The target was a DUF2442 domain-containing protein from an unclassified Brevundimonas, possibly just one domain of it.

Target sequence: MTEIRMVEARRVRALDGYRLEIVFDDDTVGVIDLTDFVGLGEVTEPLRDPAYFRRVFVEMGTPTWPNGCNIDPINAQMTMREAGTLRAVSAAV

Starting nanobody, numbered sequentially along the chain: QVQLQESGGGLVQAGGSLRLSCAASGSDVSLNILTWYRQAPGKQREWVATMSKGGLTMYASSVEGRFTLSRDNAKNTVYLQMNSLKPEDTAVYYCNLDRDGKEYWGQGTQVTVSS

Modelled complex:
């Protein structure tokens, strides 16, 4: 059974290849791949442009793009944990 | 032969909640991209929300913060929890499964939100 943790994103950073690094407020970090979403509709079509993809920011604990496209941080962390790619922030320093 | 069955639609007052279900057979929901679309009378079909093969979710801006996707792999079902419903959410909601570029559609379920 997947453990659900109430987390928020603290920071986000766009990487190459439609990947996003997210640091969570419980001092974990991971990377997600957004390839499956590119081109699904008007909200996700701009993500195809690398310059636009890099404009991601955190709004009220949520990774968000200027057009309102966003990622649920609880869901994102859970997928990272399930995939075995979630890591503790080293030394939290 | 992939088949999708939507359920959970109905009539609800504005501000209310509904939970839609999309039960799949013929392919596992966890191996495919699952999307909800909706179509109001006289309008083009609109993307609502998508769950990736890895279980990551994204939402249209019109439903952000109000709708939540989840899945139950044991039941091979994807859910759309719809909260804080508005009259403009009134539409037929369709489940779509994309397997390697091939799309499969359910028959749709009607959601009607009265003011």
């Amino acid at each position: 059974m997947t453990e659900i943790r109430m987390v928020e994103a603290r920071r986000v950073r766009a990487l190459d290849g439609y990947r996003l690094e997210i640091v969570f407020d419980d001092d974990t970090v991971g990377v997600i791949d957004l390839t499956d979403f590119v081109g699904l509709g008007e909200v996700t079509e701009p993500l195809r442009d690398p310059a636009y993809f890099r404009r991601v920011f955190v709004e009220m604990g949520t990774p968000t793009w200027p057009n309102g496209c966003n990622i649920d941080p609880i869901n994102a962390q859970m997928t990272m944990r399930e995939a075995g790619t979630l890591r503790a922030v080293s030394a939290a320093v | 032969q992939v088949q999708l069955q939507e359920s959970g639609g109905g009539l609800v007052q504005a501000g209310g909640s509904l939970r839609l279900s999309c039960a799949a057979s013929g392919s596992d929901v966890s191996l495919n991209i699952l999307t909800w679309y909706r179509q109001a009378p006289g309008k083009q079909r609109e993307w609502v929300a998508t769950m990736s093969k890895g279980g990551l979710t994204m939402y249209a801006s019109s439903v952000e913060g109000r709708f939540t996707l989840s899945r139950d792999n044991a039941k091979n079902t994807v859910y759309l929890q719809m909260n804080s419903l508005k009259p403009e959410d009134t539409a037929v909601y369709y489940c779509n499964l994309d397997r390697d570029g091939k799309e499969y559609w359910g028959q749709g379920t009607q959601v009607t939100v009265s003011s």

Every structure and binding effect here came from a prediction model, so treat them as plausible estimates rather than measurements.

## Design 1: L56->I/Y59->V

With L56->I/Y59->V in CDR2, computed binding went down sharply. L56 had rested against the target's hydrophobic I32, F37 and A76, while Y59 only grazed target V43 and N70. The mutant could not be placed reliably on the target, leaving no way to tell which mutation was responsible. The starting sequence remained the working design.

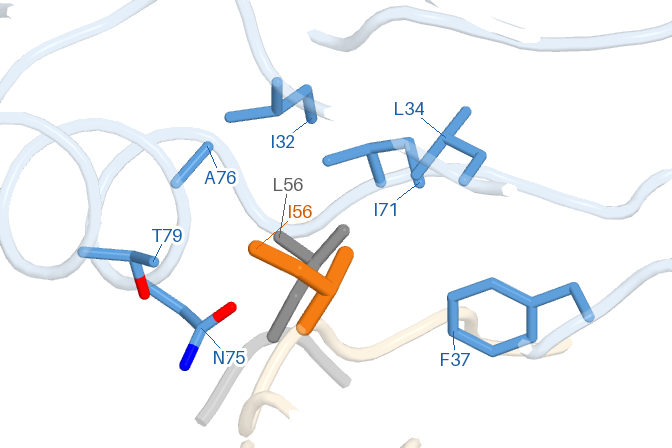
L56->I near target I32, F37 and A76, with the old side chain gray, the new one orange and target residues blue. In every panel, a dashed line is a polar contact in that particular model; only those that persist from model to model count as bonds in the text.

## Design 2: K53->R/L56->I

K53->R/L56->I was predicted to boost binding greatly, and both mutations were carried forward. R53 kept lysine's salt bridge and backbone hydrogen bond to target D36 and also lay against that residue. I56 retained leucine's partners and added target T79. Nearby, binder T57 gained a backbone hydrogen bond with target D72, and binder M58 reached target L47 and I71. CDR2 seemed better seated, though neither mutation could take sole credit.

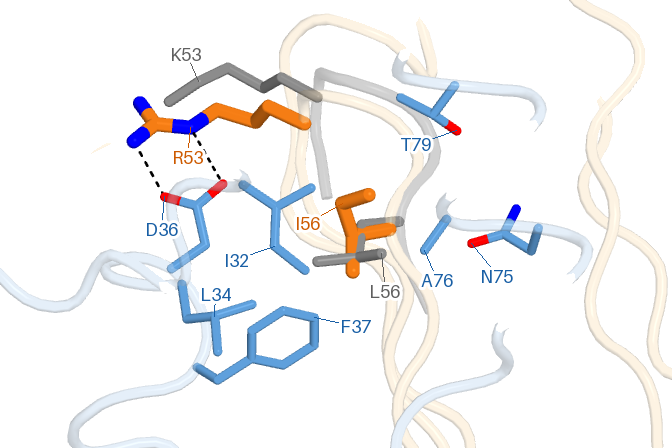
K53->R/L56->I with target D36, I32, F37, A76 and T79.

## Design 3: G54->A/Y59->I

G54->A/Y59->I scored far below the working design. Position 54 hardly met the target either way, and I59 kept tyrosine's backbone hydrogen bonds with target N70. In the framework, S61 gained a backbone bond with target G68, but W47 lost target T44 and E64 lost its hydrogen bond to target N70. These shifts did not clearly explain the drop. The CDR2 turn may have needed glycine's flexibility, or position 59 may have disfavored branching next to the backbone.

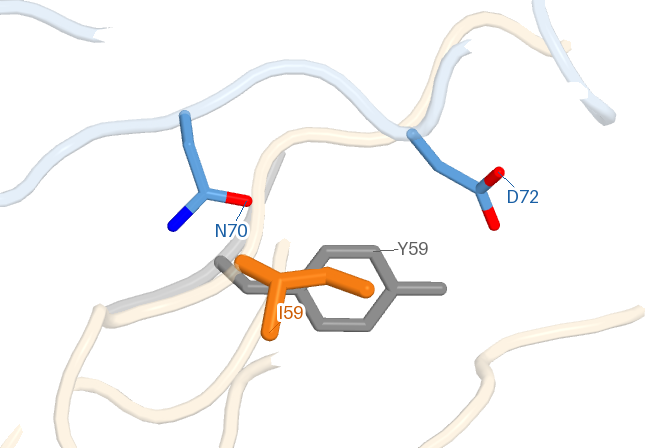
Y59->I beside target N70 and D72.

## Design 4: G54->D/G55->I

A large predicted loss followed G54->D/G55->I. G54 had sat at the fringe of target D36 and T79, and G55's backbone had hydrogen-bonded to target N75. No dependable complex emerged for the mutant. Glycine allows backbone angles that other residues resist, so replacing two in a row could have distorted the turn.

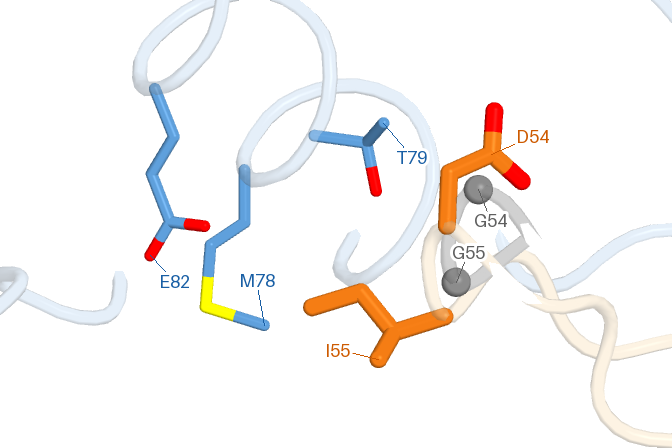
G54->D/G55->I near target M78, T79 and E82.

## Design 5: S52->T

S52->T was predicted to impair binding severely. The CDR2 serine had nestled against target D36 and F37, and with threonine the binding arrangement became uncertain. Threonine adds only a methyl group, but directly beside the backbone, where there may have been little room.

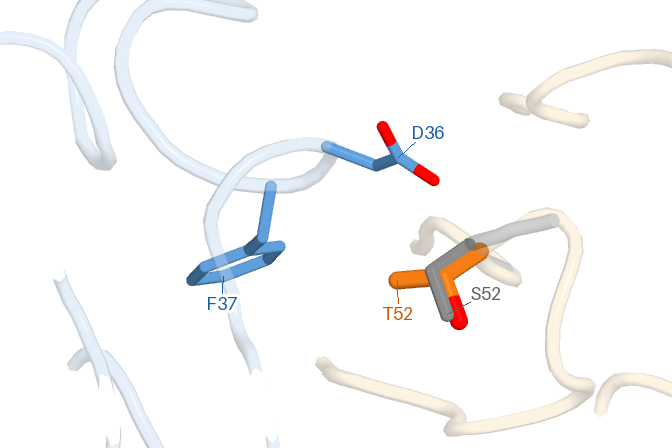
S52->T next to target D36 and F37.

## Design 6: T50->Y

Computed binding fell steeply with T50->Y. The compact CDR2 threonine had fitted against target F37 and L40, whereas the tyrosine variant had no trustworthy placement. An aromatic ring can suit hydrophobic neighbors, but this one was probably too large for the space.

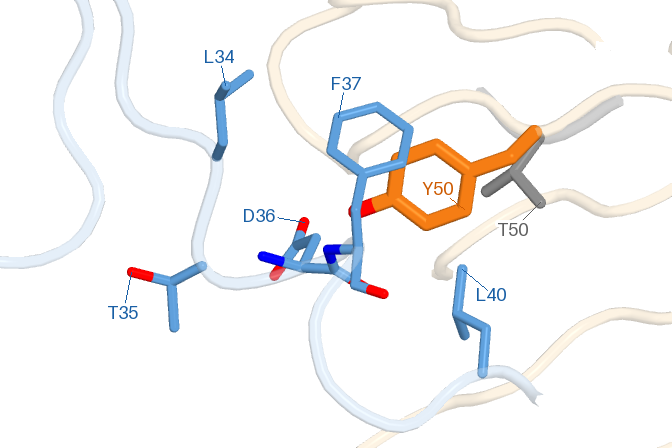
T50->Y laid onto the earlier design's pose, with target D36, F37 and L40.

## Design 7: S30->G/I56->L

S30->G/I56->L scored below the working design. Position 30 in CDR1 had no lasting target contact before or after. Restoring leucine at 56 gave up target T79, and binder T57 lost its backbone bond with target D72 and its close fit against N75. Binder W47 traded target C69 for L40. This suggested that isoleucine seated CDR2 better, although an indirect effect of G30 remained possible.

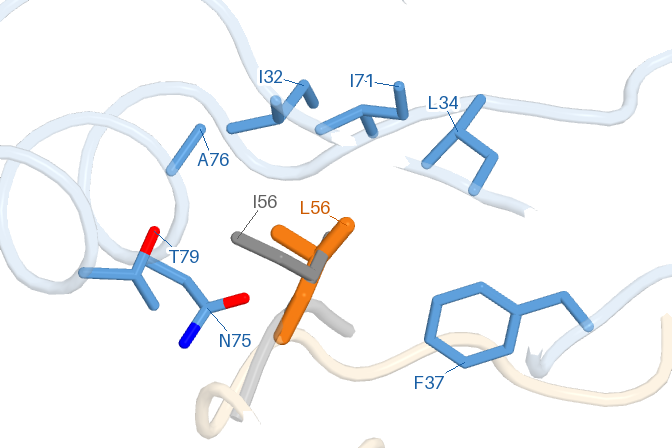
I56->L among target I32, F37, A76 and T79.

## Design 8: Y59->R

Y59->R was predicted to improve binding and joined the working design. Arginine preserved the backbone bonds with target N70, added another hydrogen bond to it, and reached target D72 to form a salt bridge. A long, positive side chain plausibly suited this polar, acidic patch. Binder I56 also gained target I71. The gain came despite binder T57 losing a hydrogen bond to target N75, and binder E64 losing one to N70 while nearing the like-charged target E59.

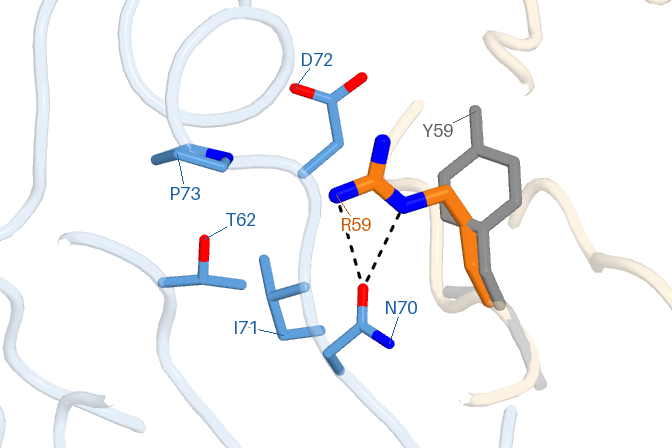
Y59->R alongside target N70 and D72.

## Design 9: D98->P

D98->P left computed binding essentially unchanged and was not kept. Neither residue at this CDR3 position touched the target consistently, which probably explains why removing a charge and stiffening the backbone mattered so little.

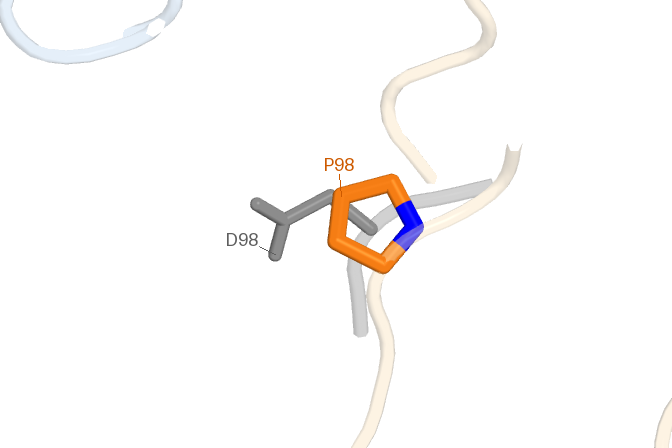
D98->P, with no target residue close enough to draw.

## Design 10: L31->K

L31->K scored about level with the working design, which stayed as it was. This CDR1 position made no sustained target contact as leucine or lysine, so the new charge apparently found no partner.

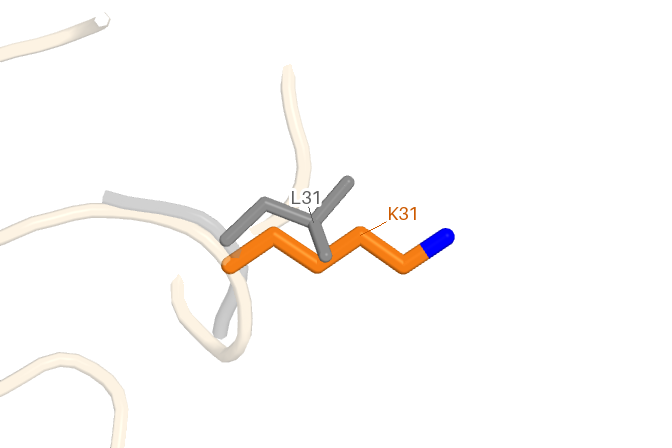
L31->K, with no target residue near enough to show.

## Design 11: I56->K/M58->A

I56->K/M58->A was predicted to diminish binding drastically. I56 had contacted target I32, F37, I71, A76 and T79, while M58 covered target F37, L47, W65, C69 and I71. The mutant could not be positioned with any certainty. Lysine brought charge to a largely nonpolar patch and alanine removed most of a well-connected side chain, so either could have undermined the hydrophobic core of the interface.

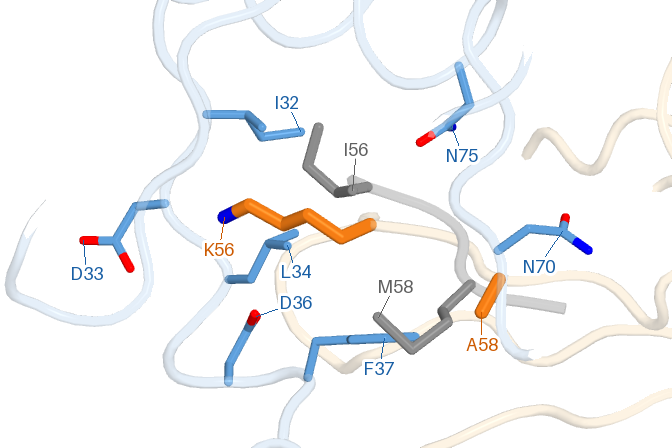
I56->K/M58->A near target I32, F37, N70 and N75.

## Design 12: S52->E

S52->E gave a predicted loss. Glutamate still touched target D36 and F37, but it put a negative charge beside D36, and binder R53 no longer lay as closely against that aspartate. Binder T57 regained a hydrogen bond to target N75 while losing some contact with D72. Charge repulsion was the likely cost. The milder drop than with threonine hinted that branching mattered more here than length.

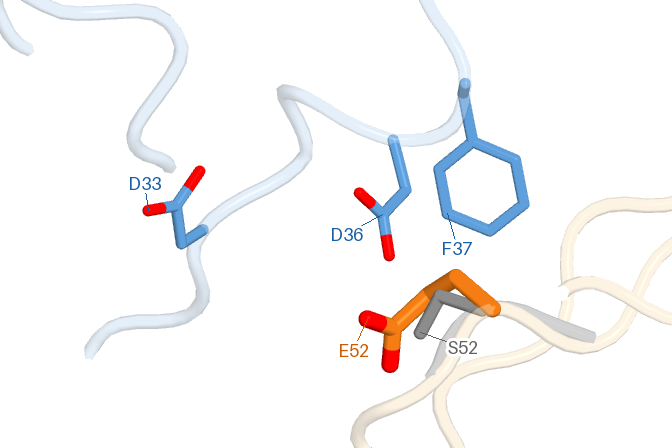
S52->E near target D33, D36 and F37.

## Design 13: L31->K/T57->V

Computed binding went up with L31->K/T57->V, and both mutations were carried forward. K31 still had no steady partner and had been neutral alone, which pointed to V57. Valine kept threonine's backbone bonds with target D72 and N75, and its extra methyl in place of a hydroxyl may have helped it settle against N75. Framework T68 gained a hydrogen bond to target D72, while binder R59 lost its salt bridge there, so that bridge seemed dispensable.

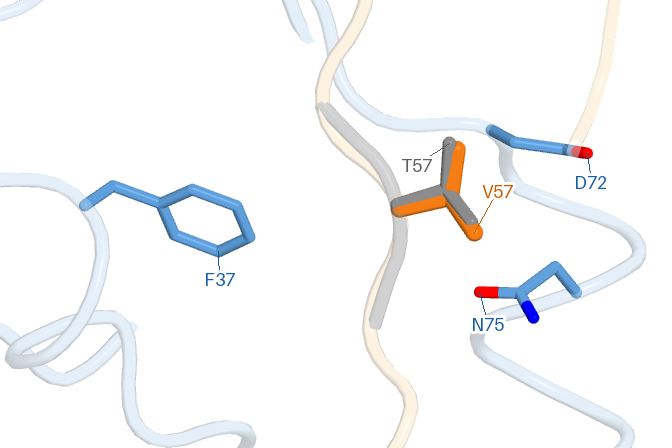
T57->V with target F37, D72 and N75.

## Design 14: G55->S

G55->S made no appreciable difference to computed binding and was not adopted. The hydrogen bond to target N75 came from the binder's backbone, so serine preserved it without adding anything. Glycine was apparently not essential at 55.

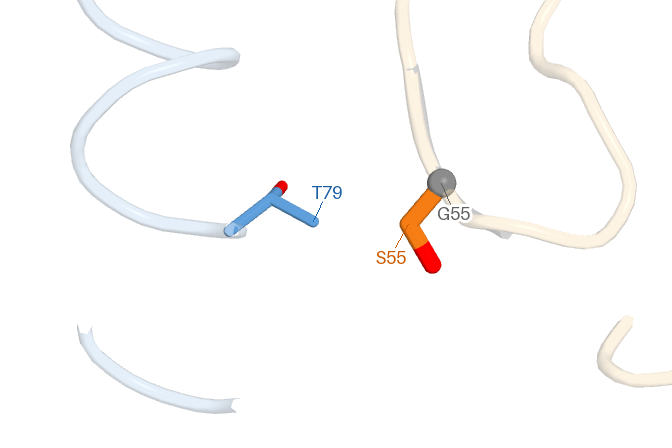
G55->S near target T79.

## Design 15: I56->F/V57->F

I56->F/V57->F brought a large predicted loss. F56 reached target M80 but let go of I71. F57 still touched target D72 and N75, yet the backbone bond with D72 disappeared, as did binder T68's hydrogen bond to it. The two rings may have pushed CDR2 out of its close fit, though their separate effects were unknown.

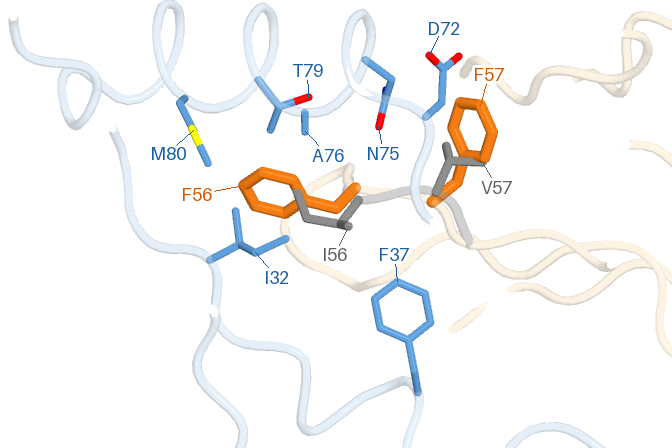
I56->F/V57->F with target F37, D72, N75 and M80.

## Design 16: G54->A/V57->L

G54->A/V57->L was predicted to impair binding. A54 only brushed target T79, and L57 kept valine's contacts with target D72 and N75. Binder R59 recovered its salt bridge with D72 and binder E64 moved away from target E59, but binder T68 lost its hydrogen bond to D72. These mixed changes did not settle the cause. Every design that replaced G54 had scored lower, though always with a second mutation present.

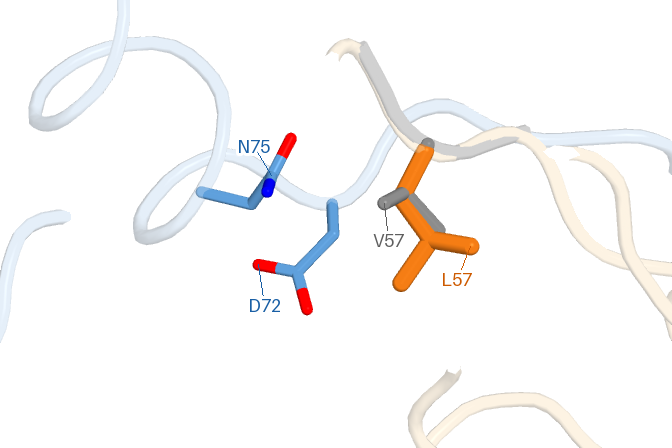
V57->L beside target D72 and N75.

## The final design

Design 13 was the best overall and scored far above the start, with a confidently predicted interface. It carried L31->K/K53->R/L56->I/T57->V/Y59->R.

Final sequence: QVQLQESGGGLVQAGGSLRLSCAASGSDVSKNILTWYRQAPGKQREWVATMSRGGIVMRASSVEGRFTLSRDNAKNTVYLQMNSLKPEDTAVYYCNLDRDGKEYWGQGTQVTVSS

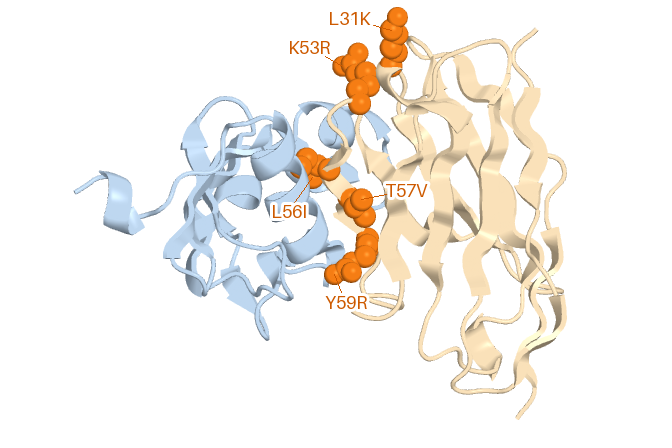
The final complex, with the target pale blue, the binder pale orange and side chains that differ from the start as orange spheres.

## What the predictions favored

CDR2 carried the modelled interface, supported by CDR1's I33 and framework residues such as W47 and T68. The predictions favored nonpolar side chains around target F37: isoleucine at binder position 56 and methionine at 58, with compact T50 and S52 alongside. At the edges they favored arginine at 53 facing target D36 and arginine at 59 facing target N70 and D72. Valine suited position 57, within a stretch whose backbone hydrogen-bonded to target N70, D72 and N75. Position 55 accepted glycine or serine, and the mutations at 31 and 98 were neutral on their own.

The clearest things to avoid were a bulky ring at 50 and a branched or acidic residue at 52. On weaker evidence from paired mutations, the predictions also disfavored replacing G54, putting charge at 56, shortening M58, placing aromatics at 56 and 57, and using valine or isoleucine at 59.